Designing a nanobody against a stress responsive A/B barrel domain protein

The target is a stress responsive A/B barrel domain protein from Eubacteriales.

Target sequence: MYPLFGIINIEITLRGDVKVIKHIILWNFQEGKGSEEDKLKIKNELEGLKDKIPGIIKIEVVTTPIAGSNADIMLNSTFESIEDLNNYQVHEEHIKVAEFVRSITCNRMCMDFFSVDD

Starting nanobody, numbered sequentially along the chain: EVQLVESGGGLVKPGGSLRLSCAASGFTVSDFTMAWFRQAPGKEREFVSAIWIEGNTSYARSVKGRFTISRDNAKNSLYLQMNSLRAEDTAVYYCAAFEMENDPSGYVIKRYWGQGTLVTVSS

A model of the two together, with the target as the first chain:
């Protein structure tokens, strides 16, 4: 848990600007992994979490990077709040999917940030 | 060697309060993300509340404002104060400990569960 998340949850703008949390992850596939079946399973299971876990505004998995990319997969997700993102991380449905993703991926990089852009 | 033992469950009327305790052994509670989950009959286990290593707390939307998670590092214990209880809070409540990757946004590496304690909210 990033130490500042709880403090930031208190702030609300009065001008109608709503800050959301972007949760962006990049991975590579492990050697010998990343079949079309693997890509489809990752995409379907991660995107399917929107229907199972509260607080997800958007969730998209990109499995088709263009030439020149050095990452193989991206999760591009948006959450209503830091609390929603934190709860997501320990949700049983997320843990199940994450175990599979971890078993076939490597070089995970994650960036979480506030945005008004959805 | 990691053990979590819940206690404090019981029968309570709607609107009532109950305090659950979880005694931990084999690890220090402040080194793990600690959480409460619950499972109602015929339903999947669902998240209730967590207290993170840094001390921040989080709650499921259905319990926020009514439940309070806390830990006592000296007693190596986790608590859940449940107020304004409703029939839909009836469930077996589980204490959980999560071993997380070093990054706050990292994966859950390993989970440890208690045996559960039954809470029944009924007239």

All structures and outcomes below are computed predictions, and none has been checked by experiment.

1. What happens when the nanobody takes the substitutions E54Q and Y107P? E54, in CDR2, has no stable contact with the target, while Y107, in CDR3, hydrogen-bonds to target W27 and rests against A98, R102 and R108. The result is a large predicted loss, so the starting design remains the template, the best design so far. The variant cannot be placed reliably, perhaps because proline constrains the CDR3 backbone.

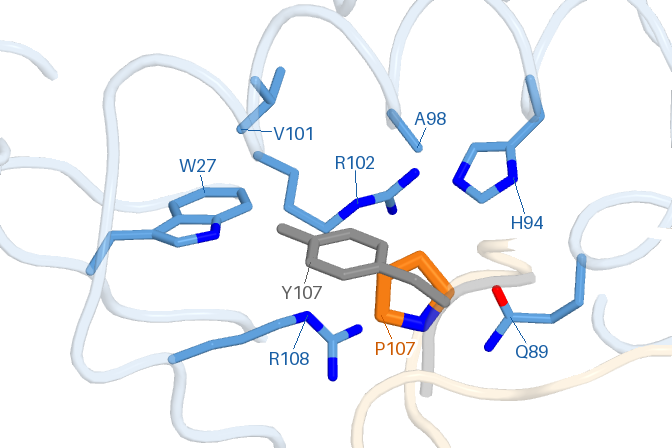
Y107P near target W27, A98, R102 and R108, with the old side chain gray, the new one orange and target residues blue. Here and below, any dashes link polar atoms that lie close in one sampled model; some don't hold up in repeat predictions, and the text doesn't count them.

2. How do F98K and Y107V fare in CDR3? F98 lies against target V90, and Y107 spans the target patch around W27 and R102. This pair heavily underperforms in silico and is dropped. No dependable binding arrangement emerges. Putting a charged lysine against a hydrophobic valine may be costly, though this step cannot separate the substitutions.

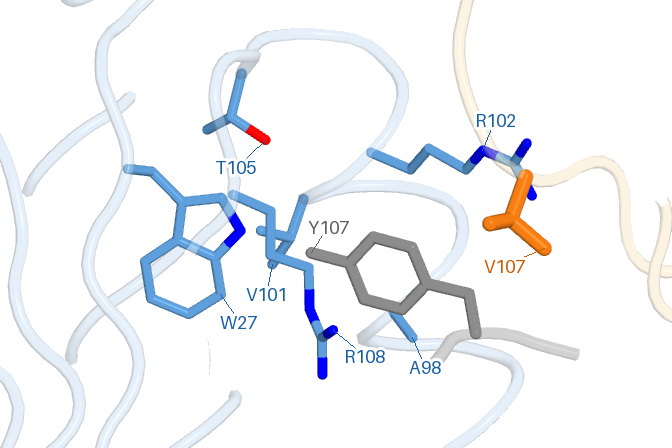
Y107V, overlaid on the template's pose, near target W27, R102 and R108.

3. What about S58Y in CDR2 with E101R in CDR3? S58 sits against target E83 and hydrogen-bonds to N87, whereas E101 has no regular partner. The change is predicted to be very damaging and is discarded. The new contacts are uncertain, but a bulky tyrosine plausibly cannot reproduce serine's close hydrogen bond to the target helix.

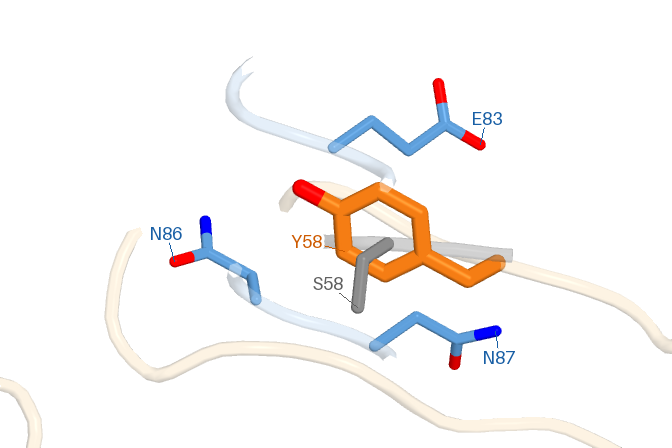
S58Y beside target E83, N86 and N87.

4. Do the CDR3 substitutions S105N and I109V make a difference? S105 has a backbone hydrogen bond with target R108, and I109 only grazes target R102. They are predicted to be tolerated, with no real change, so the template stays. N105 keeps the hydrogen bond and V109 the faint contact. A bond made through the backbone probably depends little on this side chain.

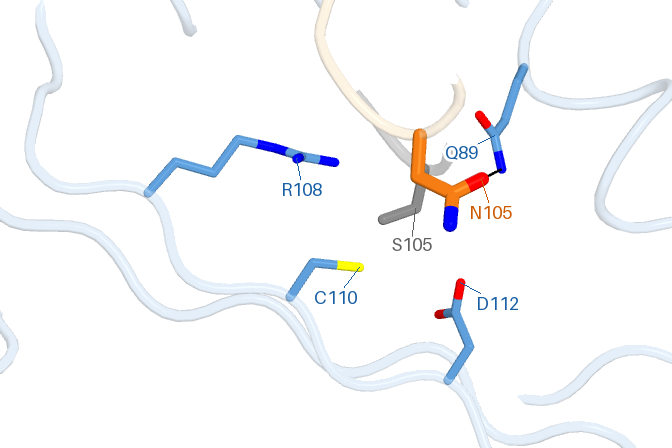
S105N near target Q89, R108, C110 and D112.

5. What follows from W52M and G106K? In CDR2, W52 covers target N86 and V90, while G106 in CDR3 just brushes target Q89 and R108. The variant is a far poorer predicted binder and is set aside. Its position on the target is unresolved. Flexible methionine may be a weak replacement for tryptophan's broad, flat surface against the helix.

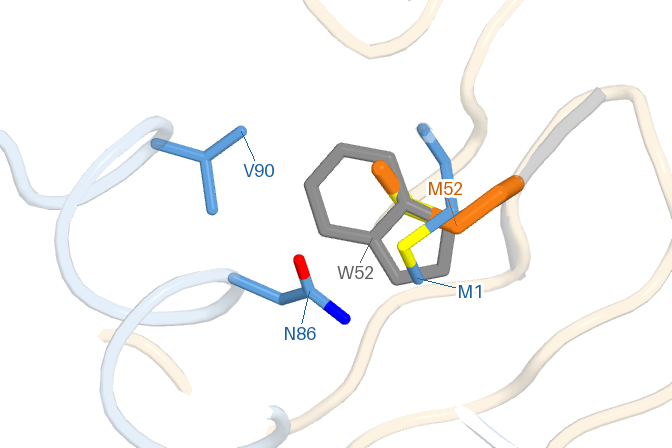
W52M, overlaid on the template's pose, near target M1, N86 and V90.

6. How does the nanobody respond to E54W and Y107W? E54 has no lasting target contact, while Y107 hydrogen-bonds to target W27 and leans on A98, R102 and R108. A large predicted loss leaves the template unchanged. No trustworthy complex is obtained. The larger ring may fit badly at position 107, although the tryptophan at 54 could also contribute.

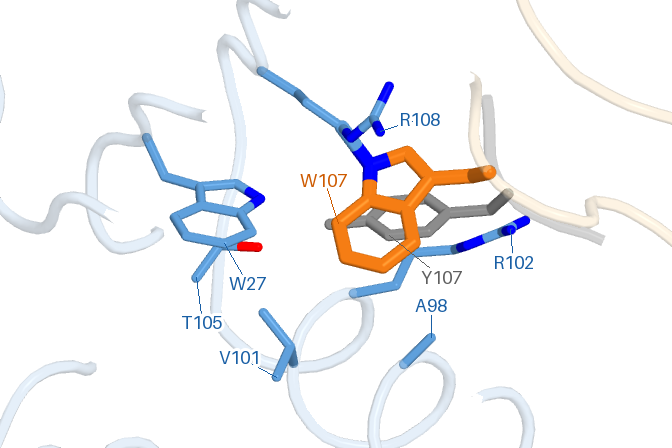
Y107W among target W27, A98, V101, R102 and R108.

7. What do E101D and G106Y do in CDR3? E101 makes no consistent contact, and G106 lightly touches target Q89 and R108. The variant performs about as well as the template in silico and is not adopted. D101 still has no partner, Y106 skims target Q89, and framework R45 now nestles against target E92. Position 106 seems to have room for a large side chain.

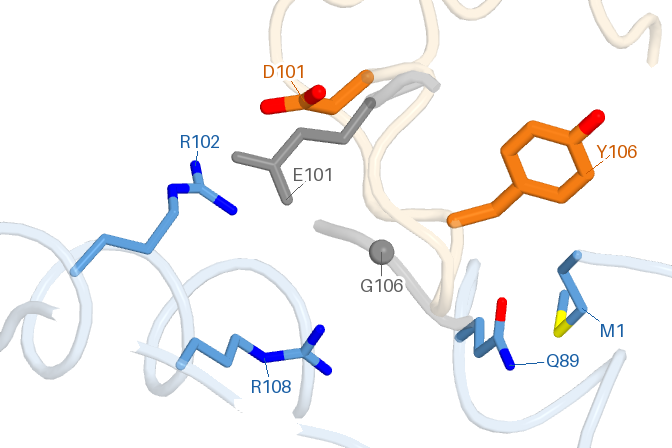
G106Y and E101D with target M1, Q89, R102 and R108.

8. Does it matter if CDR2 takes I53P and E54D? Neither original residue is in steady contact with the target. The pair is predicted to be damaging, though less so than the earlier losses, and is left behind. The variant has no reliable placement, and direct contacts do not explain the loss. Proline might distort the loop that presents the nanobody's neighboring W52.

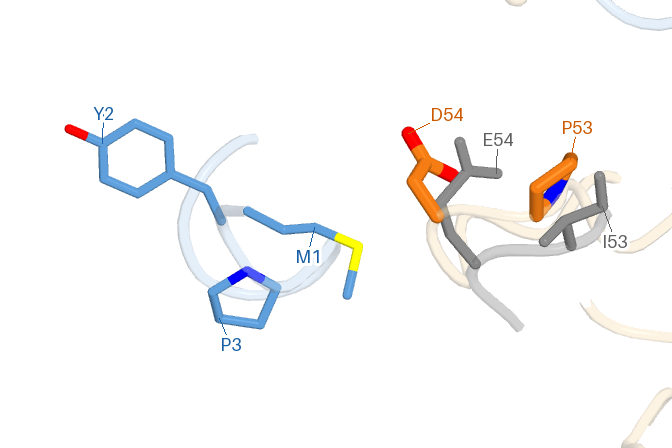
I53P and E54D with target M1, Y2 and P3.

9. Where do S58P and G106K lead? S58 contacts target E83 and hydrogen-bonds to N87, while G106 scarcely reaches target Q89 and R108. The design underperforms badly in silico, and the template stands. Its binding geometry is uncertain. Proline, like tyrosine in step 3, removes the small hydroxyl side chain at 58, which suggests that serine suits this spot.

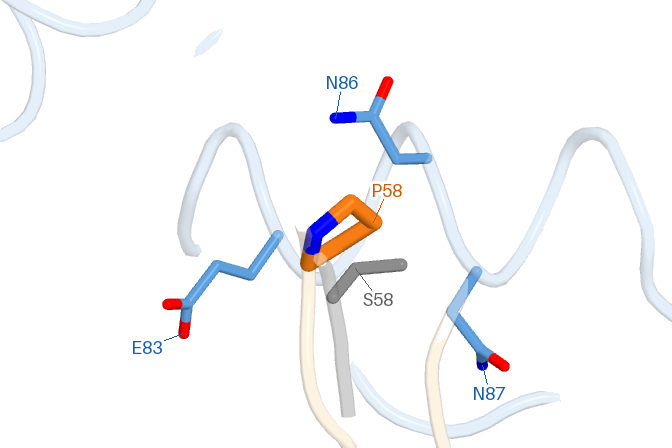
S58P beside target E83, N86 and N87.

10. What is the effect of P104Y and R111V in CDR3? P104 rests on target M1, and R111 forms salt bridges with target E92 and E99 while lying against I95. This is a predicted gain, and the variant becomes the template. Y104 has no stable contact and V111 only grazes target I95, so the contacts do not explain the improvement. A shorter side chain at 111 might let the surrounding surfaces settle together, but either substitution could be responsible.

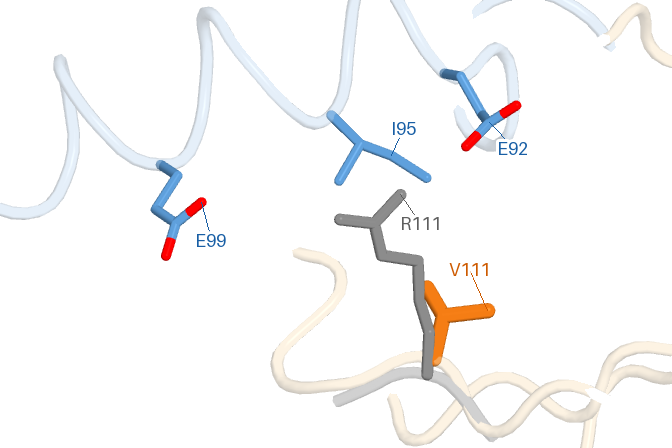
R111V near target E92, I95 and E99.

11. What if this template takes I109V and the reversal V111R? I109 and V111 make only glancing contact with target R102 and I95, respectively. The outcome is a poorer predicted binder, so neither substitution is kept. V109 presses against target R102, and R111 regains its salt bridge to E92 and its packing against I95. However, nanobody F98 loses contact with target I95, and framework W113 with target E92. Arginine may make its own contacts at its neighbors' expense.

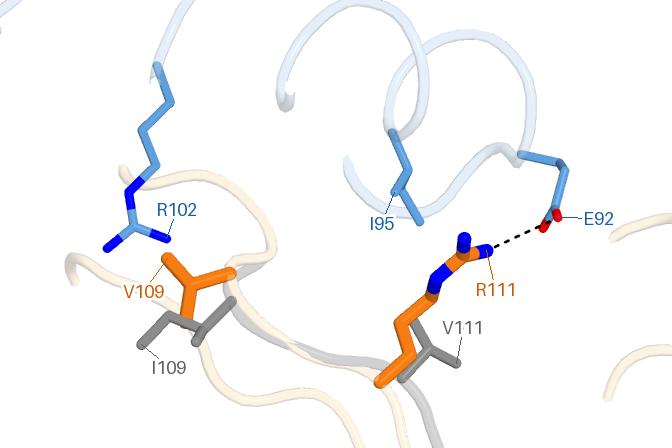
V111R and I109V with target E92, I95 and R102.

12. How do the aromatic exchanges Y59H and F98Y turn out? Y59, in CDR2, makes backbone hydrogen bonds with target E83 and N87, and F98 lies against target V90 and I95. They bring a large predicted loss and are dropped. The complex cannot be modelled with confidence. As with lysine in step 2, a polar group at 98 may sit poorly on this hydrophobic patch, though H59 may share the blame.

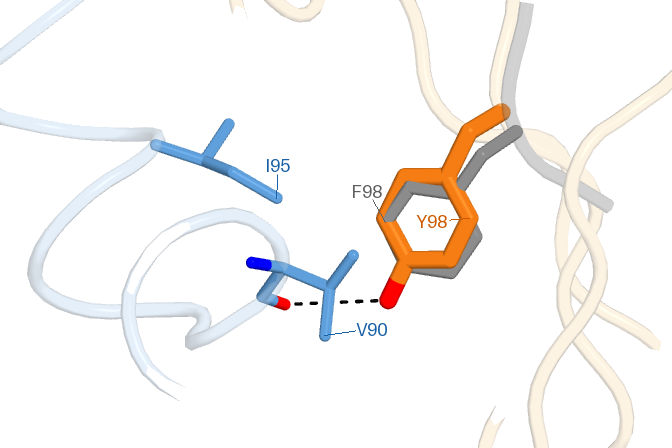
F98Y beside target V90 and I95.

13. What comes of pairing G106K with Y107V? G106 brushes target Q89 and R108, and Y107 still hydrogen-bonds to target W27 while contacting A98, R102 and R108. The pair outperforms the template in silico and is carried forward. K106 lies against target Q89, and V107 keeps the packing against R102 and R108 without the bond to W27. Lysine's long chain may add useful contact while compact valine preserves enough of the old fit. Both appeared in large losses (steps 2, 5 and 9), which casts suspicion on their partners there, although the template has also changed.

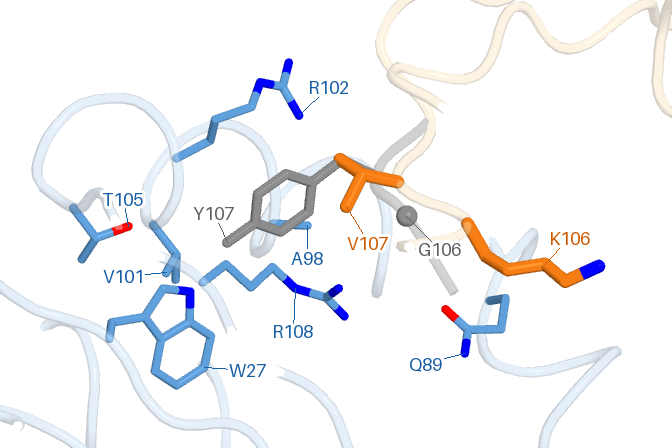
Y107V and G106K with target W27, Q89, R102 and R108.

14. How does the new template handle V107W and I109L? V107 sits against target R102 and R108, while I109 hardly meets R102. The substitutions are predicted to be strongly damaging and are not kept. Yet W107 contacts target W27, V101, R102 and R108, and L109 rests on R102, so contacts alone do not account for the loss. Together with step 6, this hints that accommodating tryptophan at 107 strains the loop.

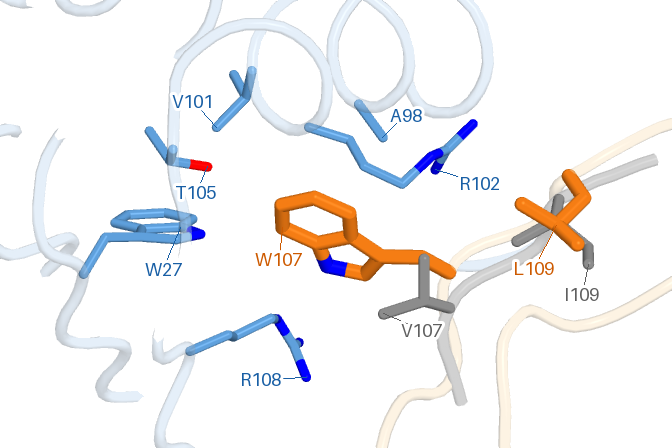
V107W and I109L with target W27, V101, R102 and R108.

15. What do V108H and V111D bring to CDR3? Nanobody V108 lies against target I95 and has a backbone hydrogen bond with R102, while V111 skims I95. This variant is a much poorer predicted binder, and the template holds. No convincing placement is found. Histidine may spoil the hydrophobic fit, and aspartate may be repelled by target E92 and E99.

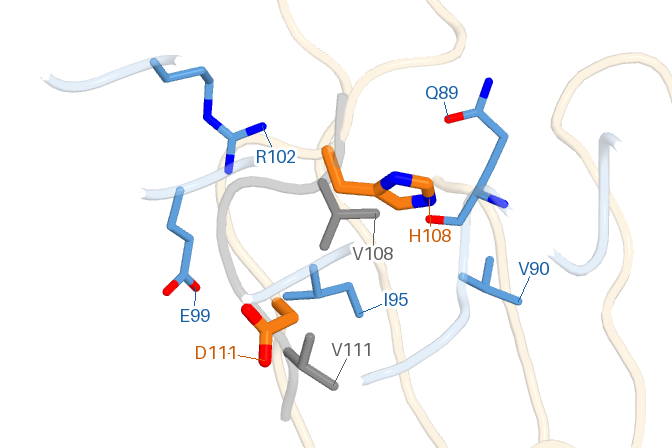
V108H and V111D with target V90, I95, E99 and R102.

16. How do I109V and V111R behave with K106 and V107 in place? I109 still just reaches target R102, and V111 target I95. The pair again underperforms in silico and is discarded. V109 packs against target R102, while R111 contacts I95 and forms salt bridges with E92 and E99. These attractive contacts leave the loss unexplained, but since I109V was tolerated alongside S105N in step 4, arginine is the likelier cause.

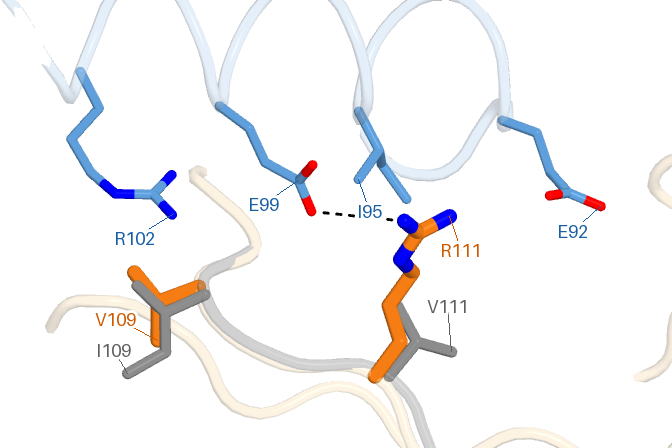
V111R and I109V with target E92, I95, E99 and R102.

The best design overall comes from step 13 and carries P104Y, G106K, Y107V and R111V. It is a far better predicted binder than the starting nanobody, with a moderately confident modelled interface.

Final sequence: EVQLVESGGGLVKPGGSLRLSCAASGFTVSDFTMAWFRQAPGKEREFVSAIWIEGNTSYARSVKGRFTISRDNAKNSLYLQMNSLRAEDTAVYYCAAFEMENDYSKVVIKVYWGQGTLVTVSS

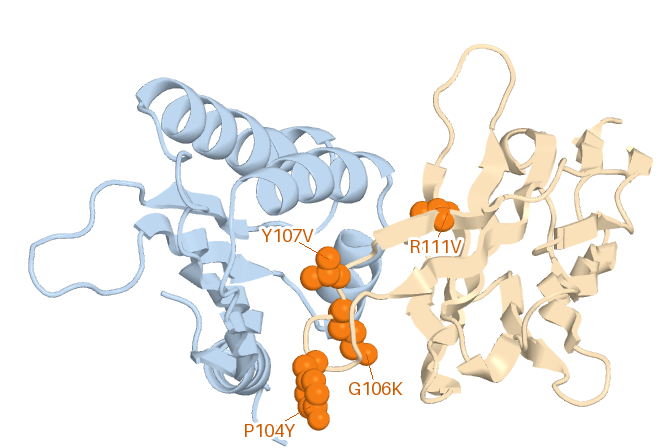
The final complex, with the target pale blue, the nanobody pale orange and the side chains that differ from the start as orange spheres.

For this target, the predictions favor a binder that covers the helical surface from E83 to I95. Aromatic side chains supply much of the packing: nanobody F47, W52 and F98 surround target V90, while F37 and W113 meet target E92. Basic framework residues complement the acidic surface, with R45 pairing with target E92, R61 with target E80 and D84, and K64 with target E83. The nanobody's small S58 and the backbone at Y59 add hydrogen bonds to target N87.

In CDR3, the predictions favor lysine at 106 against target Q89, together with compact hydrophobic residues: V107 against target R102 and R108, and V108 and V111 near target I95. They disfavor designs with proline at nanobody positions 53, 58 or 107, tryptophan at 107, tyrosine at 58, methionine at 52, polar groups at 98 or 108, or a charge at 111, even one that forms salt bridges. Because every step changes two residues, these preferences for individual positions remain inferences.